Mutating a minibinder against a MEDS domain-containing protein

The target is a MEDS domain-containing protein from Mycolicibacter nonchromogenicus.

Target sequence: MAERYAAAAVAAVADGFSGLRIVVDVTPVVRTPAQRDAQAALEFLGDRRISTLPVAAMCGYNVAELGDAAAGLVCLHPAAGPSSLPFQLYAQPAGRNAIALAGNLDAAGEPLLLTTLQRILPLLRHDTLEIDARELEFVGHRQLCLLDHCCAAHGRKALLRSDQAVVHRLVNLLGLANVRVETTPCRL

Starting binder sequence: MKWLDVTIQQNPDDGGIDVEIRPSDDDSDDFSLHGYRHSAIVFRSPEEFRAIADELKDEARRAAR

Computed backbone of the complex, before any changes:
């Protein structure tokens, strides 16, 4: 995906254009579980590559055809069109295992959270996953335990960056072996 | 300087891939979709997909003015 766009972007610039604005219906290549796993890896890993190119890309998913399966792909984007996603979990361009987590982690979104963690944790290059949770609205104790369990299963540690006192209390109360929380760095 | 606007969509009649490439209607240097360079949309029909794609181009043009 990103490599094909890179070649097209180079050609466009050579022809005197500023770059590419791409809108793509991804539905035809995500109809099977294996195809969706492959696409999730491309979406998660590809965001940094696109940020270095004169490219803007919008990925479209037909929910009439895909149903609930689309959520596991849409949630990997920093911006999504009209949808009722419980949360978003996407890569940040910082160059390490940095991700952002936004929205609500509760019982309704737990199957999506499990699927998403199983897809992205094997892709990480480092043991520690840094999670920008400043846009996290709510997280339940069961979902923190799920995060801890998934991290253990994949040899990872998670560092949540949150200023919410309730998140700090829950993590401390639960005594999680693989999940820590810190406040966001001071702004000067 | 204009952008190349690319729309990639499966043709519902024959299952083939339609690729439309054209110069943008504007010369804005703001090419971000909803302020992000990688975003997603959901849709329920091929017609809705195209309508959303066209509306996003109109928003970029209005913002450039």
């Amino acid at each position: 995906m990103a490599e094909r766009y890179a070649a097209a972007a180079v050609a466009a610039v050579a022809d005197g254009f500023s770059g590419l604005r791409i809108v793509v219906d991804v539905t035809p290549v995500v109809r099977t579980p294996a195809q969706r796993d492959a696409q999730a890896a491309l979406e998660f890993l590809g965001d940094r590559r696109i940020s270095t190119l004169p490219v803007a890309a919008m990925c479209g998913y037909n929910v009439a055809e895909l149903g609930d399966a689309a959520a596991g792909l849409v949630c990997l984007h920093p911006a999504a069109g009209p949808s009722s996603l419980p949360f978003q979990l996407y890569a940040q361009p910082a160059g390490r295992n940095a991700i952002a987590l936004a929205g609500n982690l509760d019982a309704a979104g737990e199957p999506l959270l499990l699927t998403t963690l199983q897809r992205i944790l094997p892709l990480l290059r480092h043991d520690t996953l840094e999670i920008d949770a400043r846009e996290l609205e709510f997280v339940g104790h069961r979902q923190l335990c799920l995060l801890d369990h998934c991290c253990a299963a994949h040899g990872r540690k998670a560092l949540l960056r949150s200023d919410q006192a309730v998140v700090h209390r829950l993590v401390n109360l639960l005594g999680l072996a693989n999940v820590r929380v810190e406040t966001t760095p001071c702004r000067l | 300087m204009k952008w190349l606007d690319v729309t990639i969509q499966q043709n519902p009649d024959d299952g083939g891939i339609d690729v439309e490439i054209r110069p943008s209607d504007d010369d804005s240097d703001d090419f971000s979709l909803h302020g992000y360079r990688h975003s997603a949309i959901v849709f329920r029909s091929p017609e809705e997909f195209r309508a959303i794609a066209d509306e996003l181009k109109d928003e970029a043009r209005r913002a450039a003015r």

All structures and mutation effects described here come from computational prediction, not from measurement.

The first candidate is D5Y, in the binder's first strand, where the aspartate forms a salt bridge with target R21. Modeling suggests that the binder retains its affinity. Tyrosine still lies against R21 and hydrogen-bonds to it, which may compensate for the lost charge pair. The starting design remains the parent sequence.

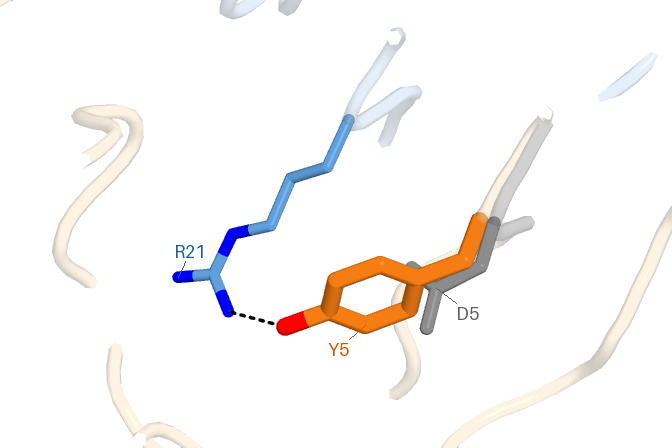
D5Y beside target R21, with the old side chain in gray, the new one in orange and target residues in blue. Dashes in these pictures mark polar contacts in a single prediction; only those that persist from model to model count as bonds in the text.

I41L alters a residue in the binder's third strand that rests on target M58 and makes backbone hydrogen bonds with C59 and Y61. Predicted binding holds steady. Leucine keeps these contacts and also reaches target G60, so either hydrophobic shape seems to fit. The parent keeps its isoleucine.

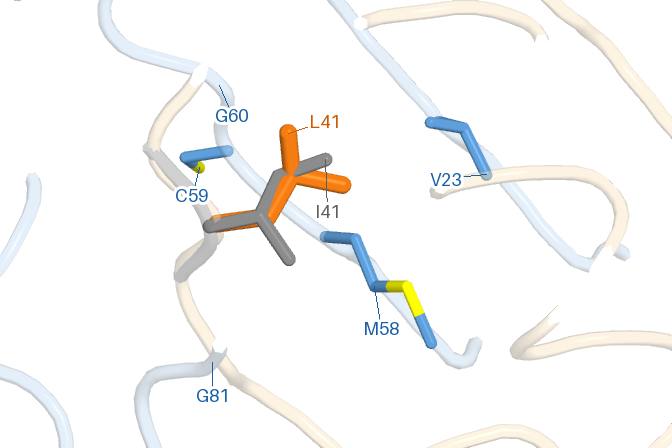
I41L with target M58, C59 and G60.

R44E reverses the charge of a binder loop residue that leans on target V63. With the parent sequence as the baseline, computed affinity is unchanged. Glutamate only grazes target N62, V63 and A64, suggesting that neither the charge nor the packing matters much here. R44 stays.

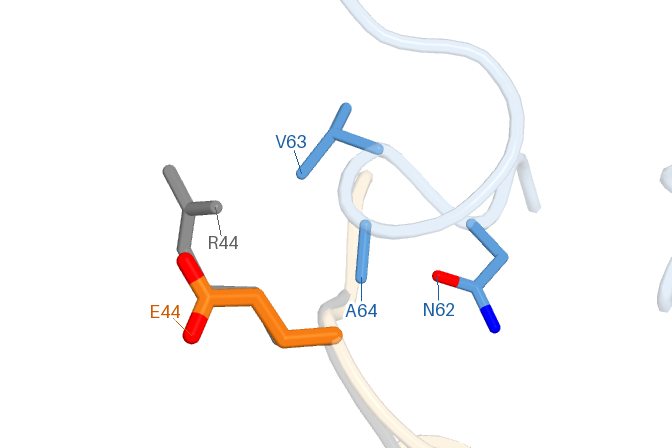
R44E near target N62, V63 and A64.

F31Y adds a hydroxyl to a binder loop residue lying against target R21 and A56. The prediction leaves complex formation unaffected. Tyrosine keeps both contacts and adds target V23, but its hydroxyl finds no partner across the interface, which may be why nothing is gained. The mutation is set aside.

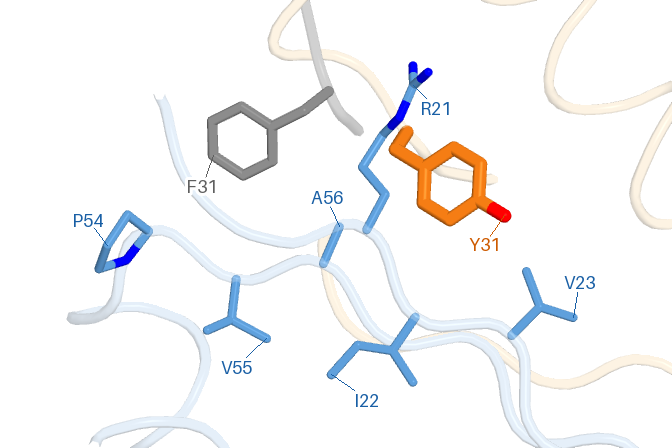
F31Y with target R21, V23 and A56.

S39Y enlarges a third-strand binder residue that touches target A79 and pairs through its backbone with A57 and C59. The modeled binder holds the target just as firmly. The ring reaches target M58 while the backbone bonds survive, so the pairing probably matters more than side-chain size. The parent keeps serine.

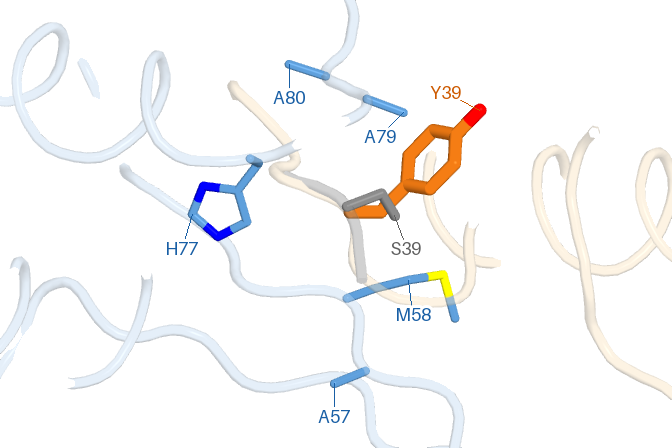
S39Y with target A57, M58 and A79.

D26K replaces an aspartate in the binder's second strand that also forms a salt bridge with target R21. Modeling again suggests that affinity is retained. Lysine makes no lasting contact with the target, so this bridge appears dispensable, at least while binder D5 is available to pair with R21. The mutation is not kept.

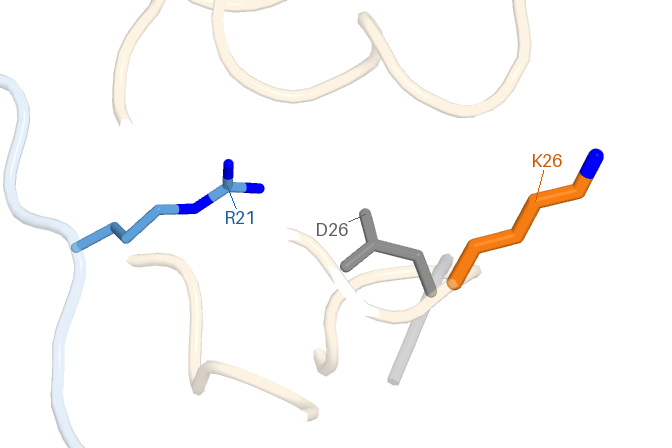
D26K near target R21.

Q9N shortens a first-strand binder residue that only brushes target D25. Binding is predicted to stay level. Asparagine is just as peripheral, so there was probably little to gain or lose, and the parent is unchanged.

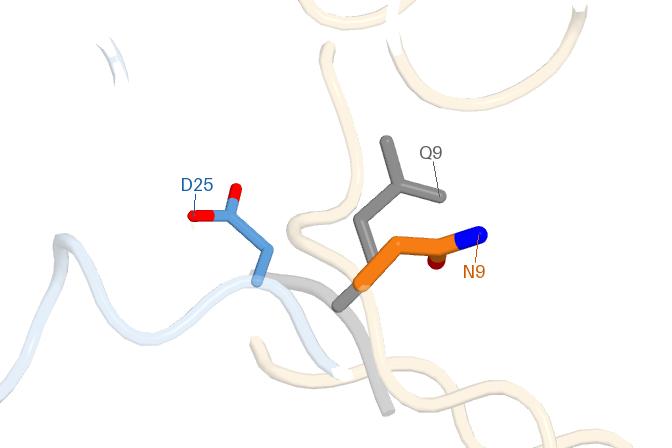
Q9N near target D25.

Next door in the binder, Q10D replaces a glutamine that sits against target P28 and hydrogen-bonds to R31. Computed affinity remains at the parent's baseline. Aspartate keeps the P28 contact and turns the hydrogen bond into a salt bridge. Burying a charge costs favorable contact with water, which may cancel the benefit. Q10 stays.

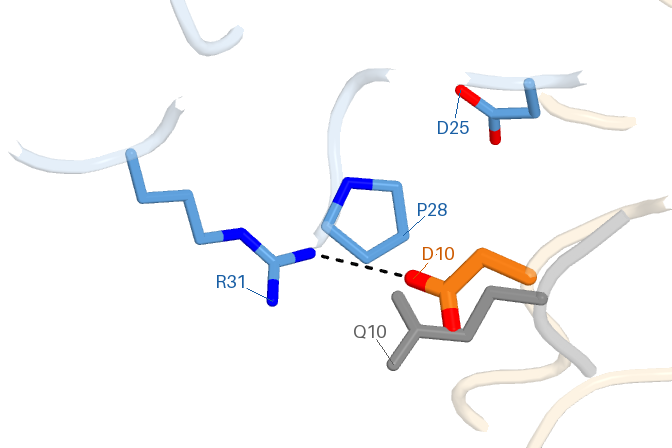
Q10D with target D25, P28 and R31.

M1L changes the binder's first residue, which covers target G16, F17 and S18 and makes a backbone hydrogen bond to S18. The model indicates no effect on complex formation. Leucine reproduces all these contacts, as one might expect from a similarly sized hydrophobic residue, and is not carried forward.

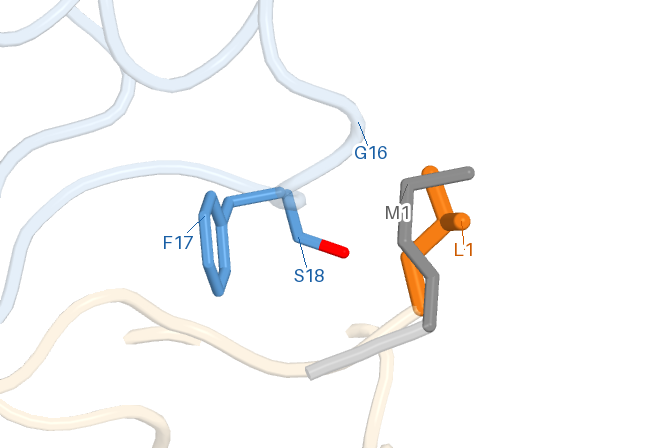
M1L with target G16, F17 and S18.

F43A removes a ring in the binder's third strand that contacts target D25, G60, Y61 and N62. The binder is predicted to grip the target as firmly as before. Alanine loses that packing but keeps the backbone bonds to target Y61 and V63, and binder F31 and A40 pick up contacts. Strand pairing may be this position's main contribution. The parent retains F43.

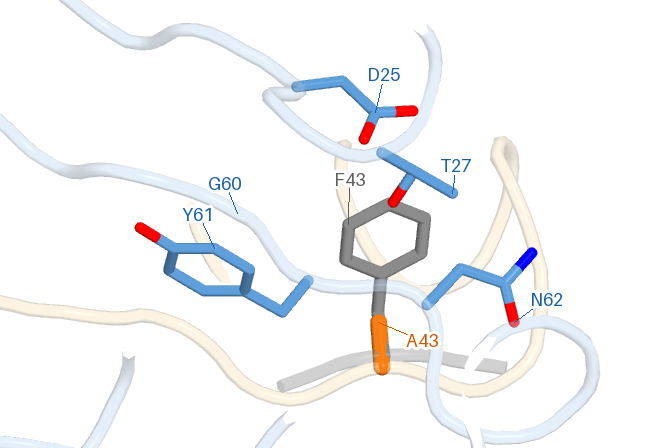
F43A with target D25, G60, Y61 and N62.

H38G strips the side chain from a third-strand binder residue that hydrogen-bonds to target E43, D47 and H77 and rests against I50. Modeling suggests that affinity is preserved. Glycine makes backbone bonds with target A57 and H77, while binder R37 and S39 lose theirs to A57. The local backbone seems to rearrange, perhaps offsetting the loss of an impressive-looking polar network. H38 stays.

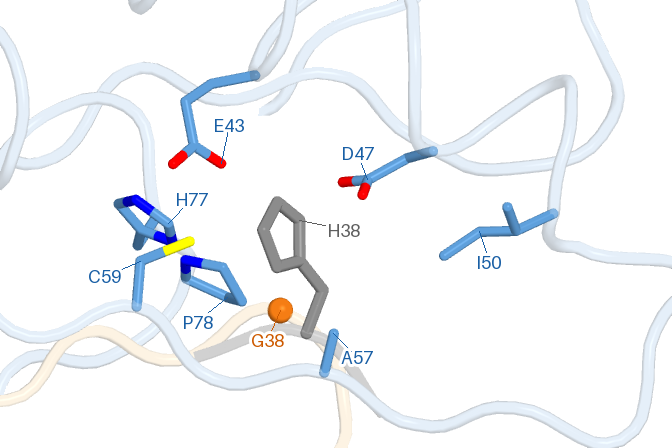
H38G with target E43, D47, I50, A57 and H77.

F49P falls in the binder's helix, where phenylalanine lies across target V23, V24 and D25. Predicted binding weakens. Proline makes only glancing contact with V23, and binder A53 loses its hold on that residue too. Lost hydrophobic packing is a likely cause, but proline can also distort a helix, and this candidate cannot separate the two. The mutation is discarded.

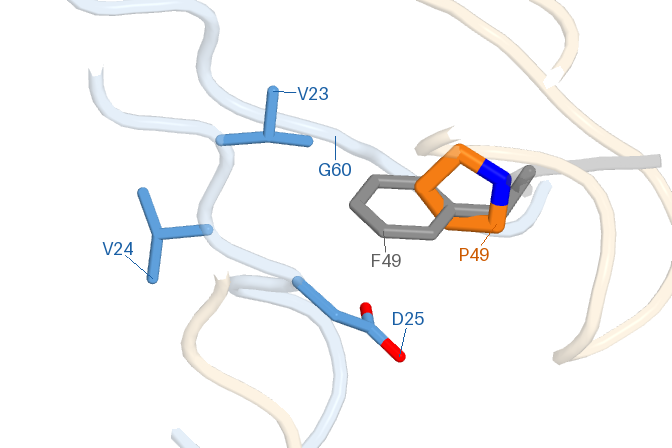
F49P with target V23, V24 and D25.

D5E lengthens the first-strand binder aspartate that pairs with target R21. Relative to the parent, computed affinity stays where it was. Glutamate preserves both the salt bridge and the packing. Since tyrosine also serves, the position seems to accept various partners for the arginine. D5 remains.

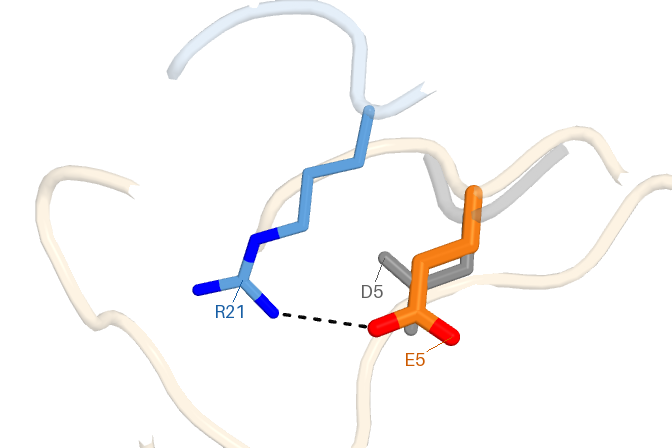
D5E beside target R21.

K2E reverses a charge early in the binder's first strand, where the lysine's contact is a backbone hydrogen bond with target S18. The mutation is predicted to disfavor complex formation. Glutamate keeps that bond and even touches target F17, so the contacts do not explain the loss. Longer-range electrostatics could contribute, though that is a guess. The parent keeps K2.

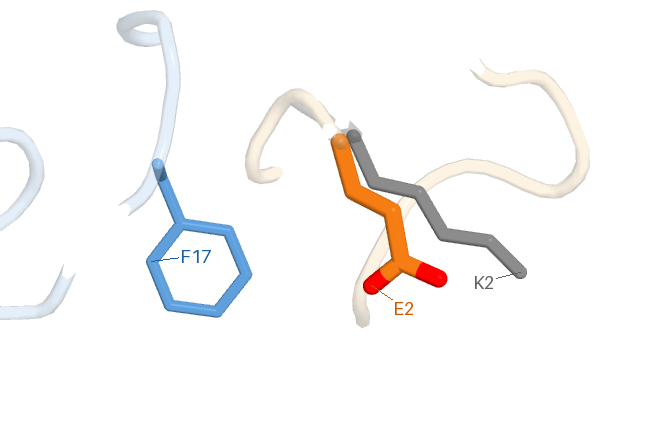
K2E beside target F17.

K57F replaces a lysine in the binder's helix that scarcely reaches target R21. The modeled binder holds the target more firmly. Phenylalanine settles against target R21 and V23, and binder L33 now meets R21 as well. An aromatic ring can cover both a valine and the long arm of an arginine, and the swap removes a positive charge near R21. Either effect could help. This candidate becomes the parent sequence.

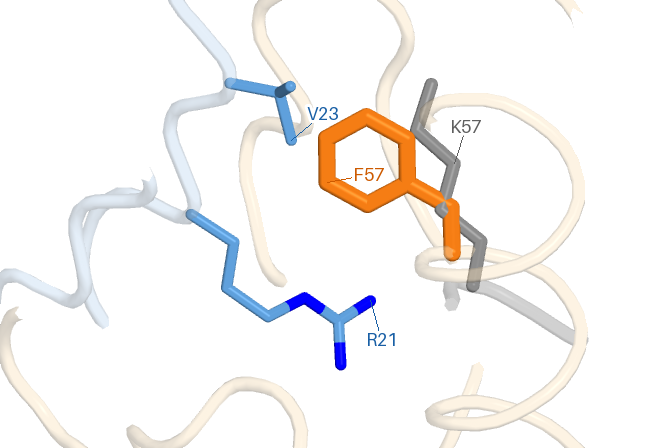
K57F with target R21 and V23.

S45G, made on the K57F parent, trims a binder loop residue that is only marginally in touch with target N62. Modeling suggests that the binder keeps its affinity. Glycine remains at the same fringe, apparently contributing as little as serine, and is not adopted.

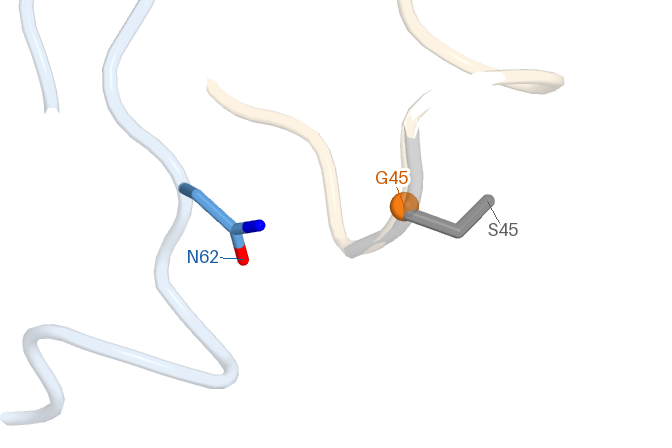
S45G near target N62.

H34G changes a binder loop residue with no persistent target contact. Predicted binding improves. Glycine itself only skims target M58 and A80, but binder L33 gains a contact with target A57, and binder S39 hydrogen-bonds to the backbone of target P78. The benefit is probably indirect, with glycine's small size and backbone freedom letting nearby residues seat better. The parent now carries K57F+H34G.

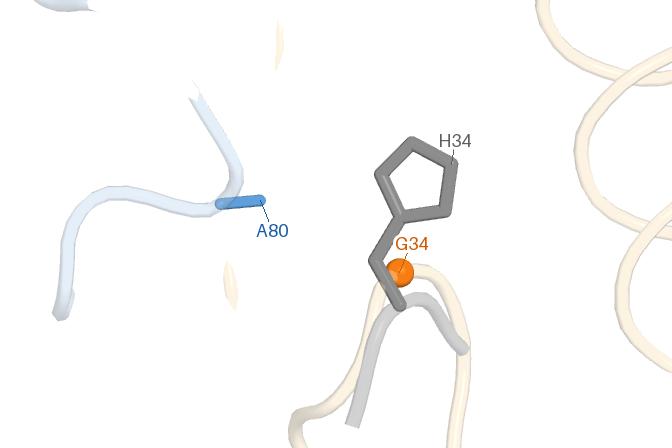
H34G near target A80.

F31Y is tried again on this parent, where the binder's phenylalanine now rests on target P54. Computed affinity stays at the parent's baseline. Tyrosine makes the same contact, so the hydroxyl seems to add nothing in either setting, and F31 stays.

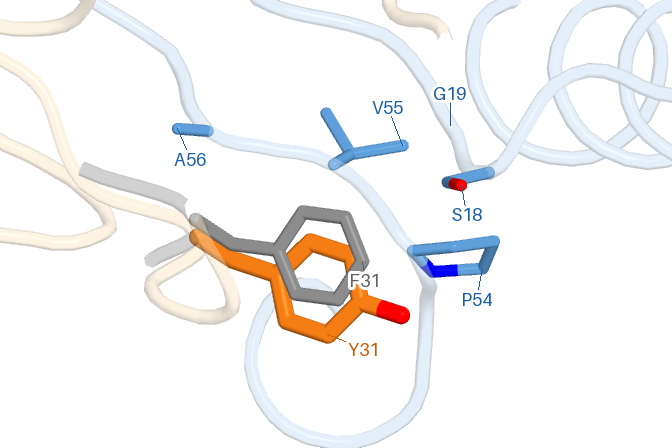
F31Y with target P54, V55 and A56.

The best design overall is K57F+H34G. It is predicted to bind far better than the starting design, and its interface is modeled with confidence.

Final binder sequence: MKWLDVTIQQNPDDGGIDVEIRPSDDDSDDFSLGGYRHSAIVFRSPEEFRAIADELFDEARRAAR

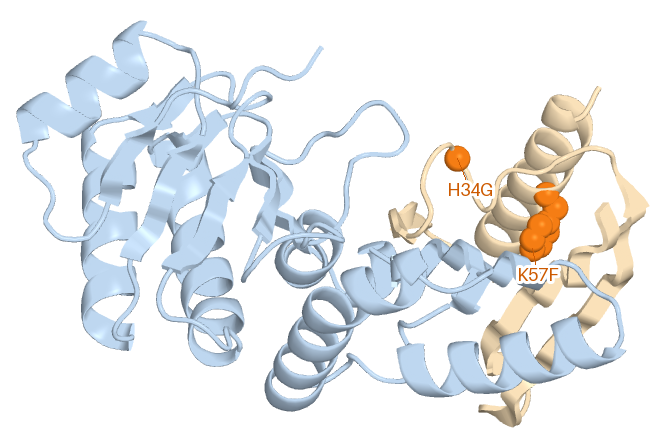
The final complex, with the target in pale blue, the binder in pale orange and the mutated positions 34 and 57 as orange spheres.

The predictions favor a binder that pairs with two of this target's strands. Binder K2, L4, V6 and I8 make backbone bonds along target S18 to D25, while binder R37, S39, I41 and F43 do the same along target A57 to V63. Along the second stretch, side-chain identity is forgiving, with tyrosine accepted at 39, leucine at 41 and alanine at 43. Binder L4, V6 and I8 add hydrophobic packing, though their importance is untested.

The clearest side-chain preference is for aromatic cover from the binder's helix, with F49 on target V23 to D25 and F57 on target R21 and V23. The models also favor glycine at binder position 34, beside the L33 that lies across target R21 and A56 to M58. Individual polar contacts from binder positions 5, 10, 26 and 38 can be exchanged or lost one at a time with little predicted effect. The substitutions to avoid, on these predictions, are proline at binder position 49 and glutamate at position 2.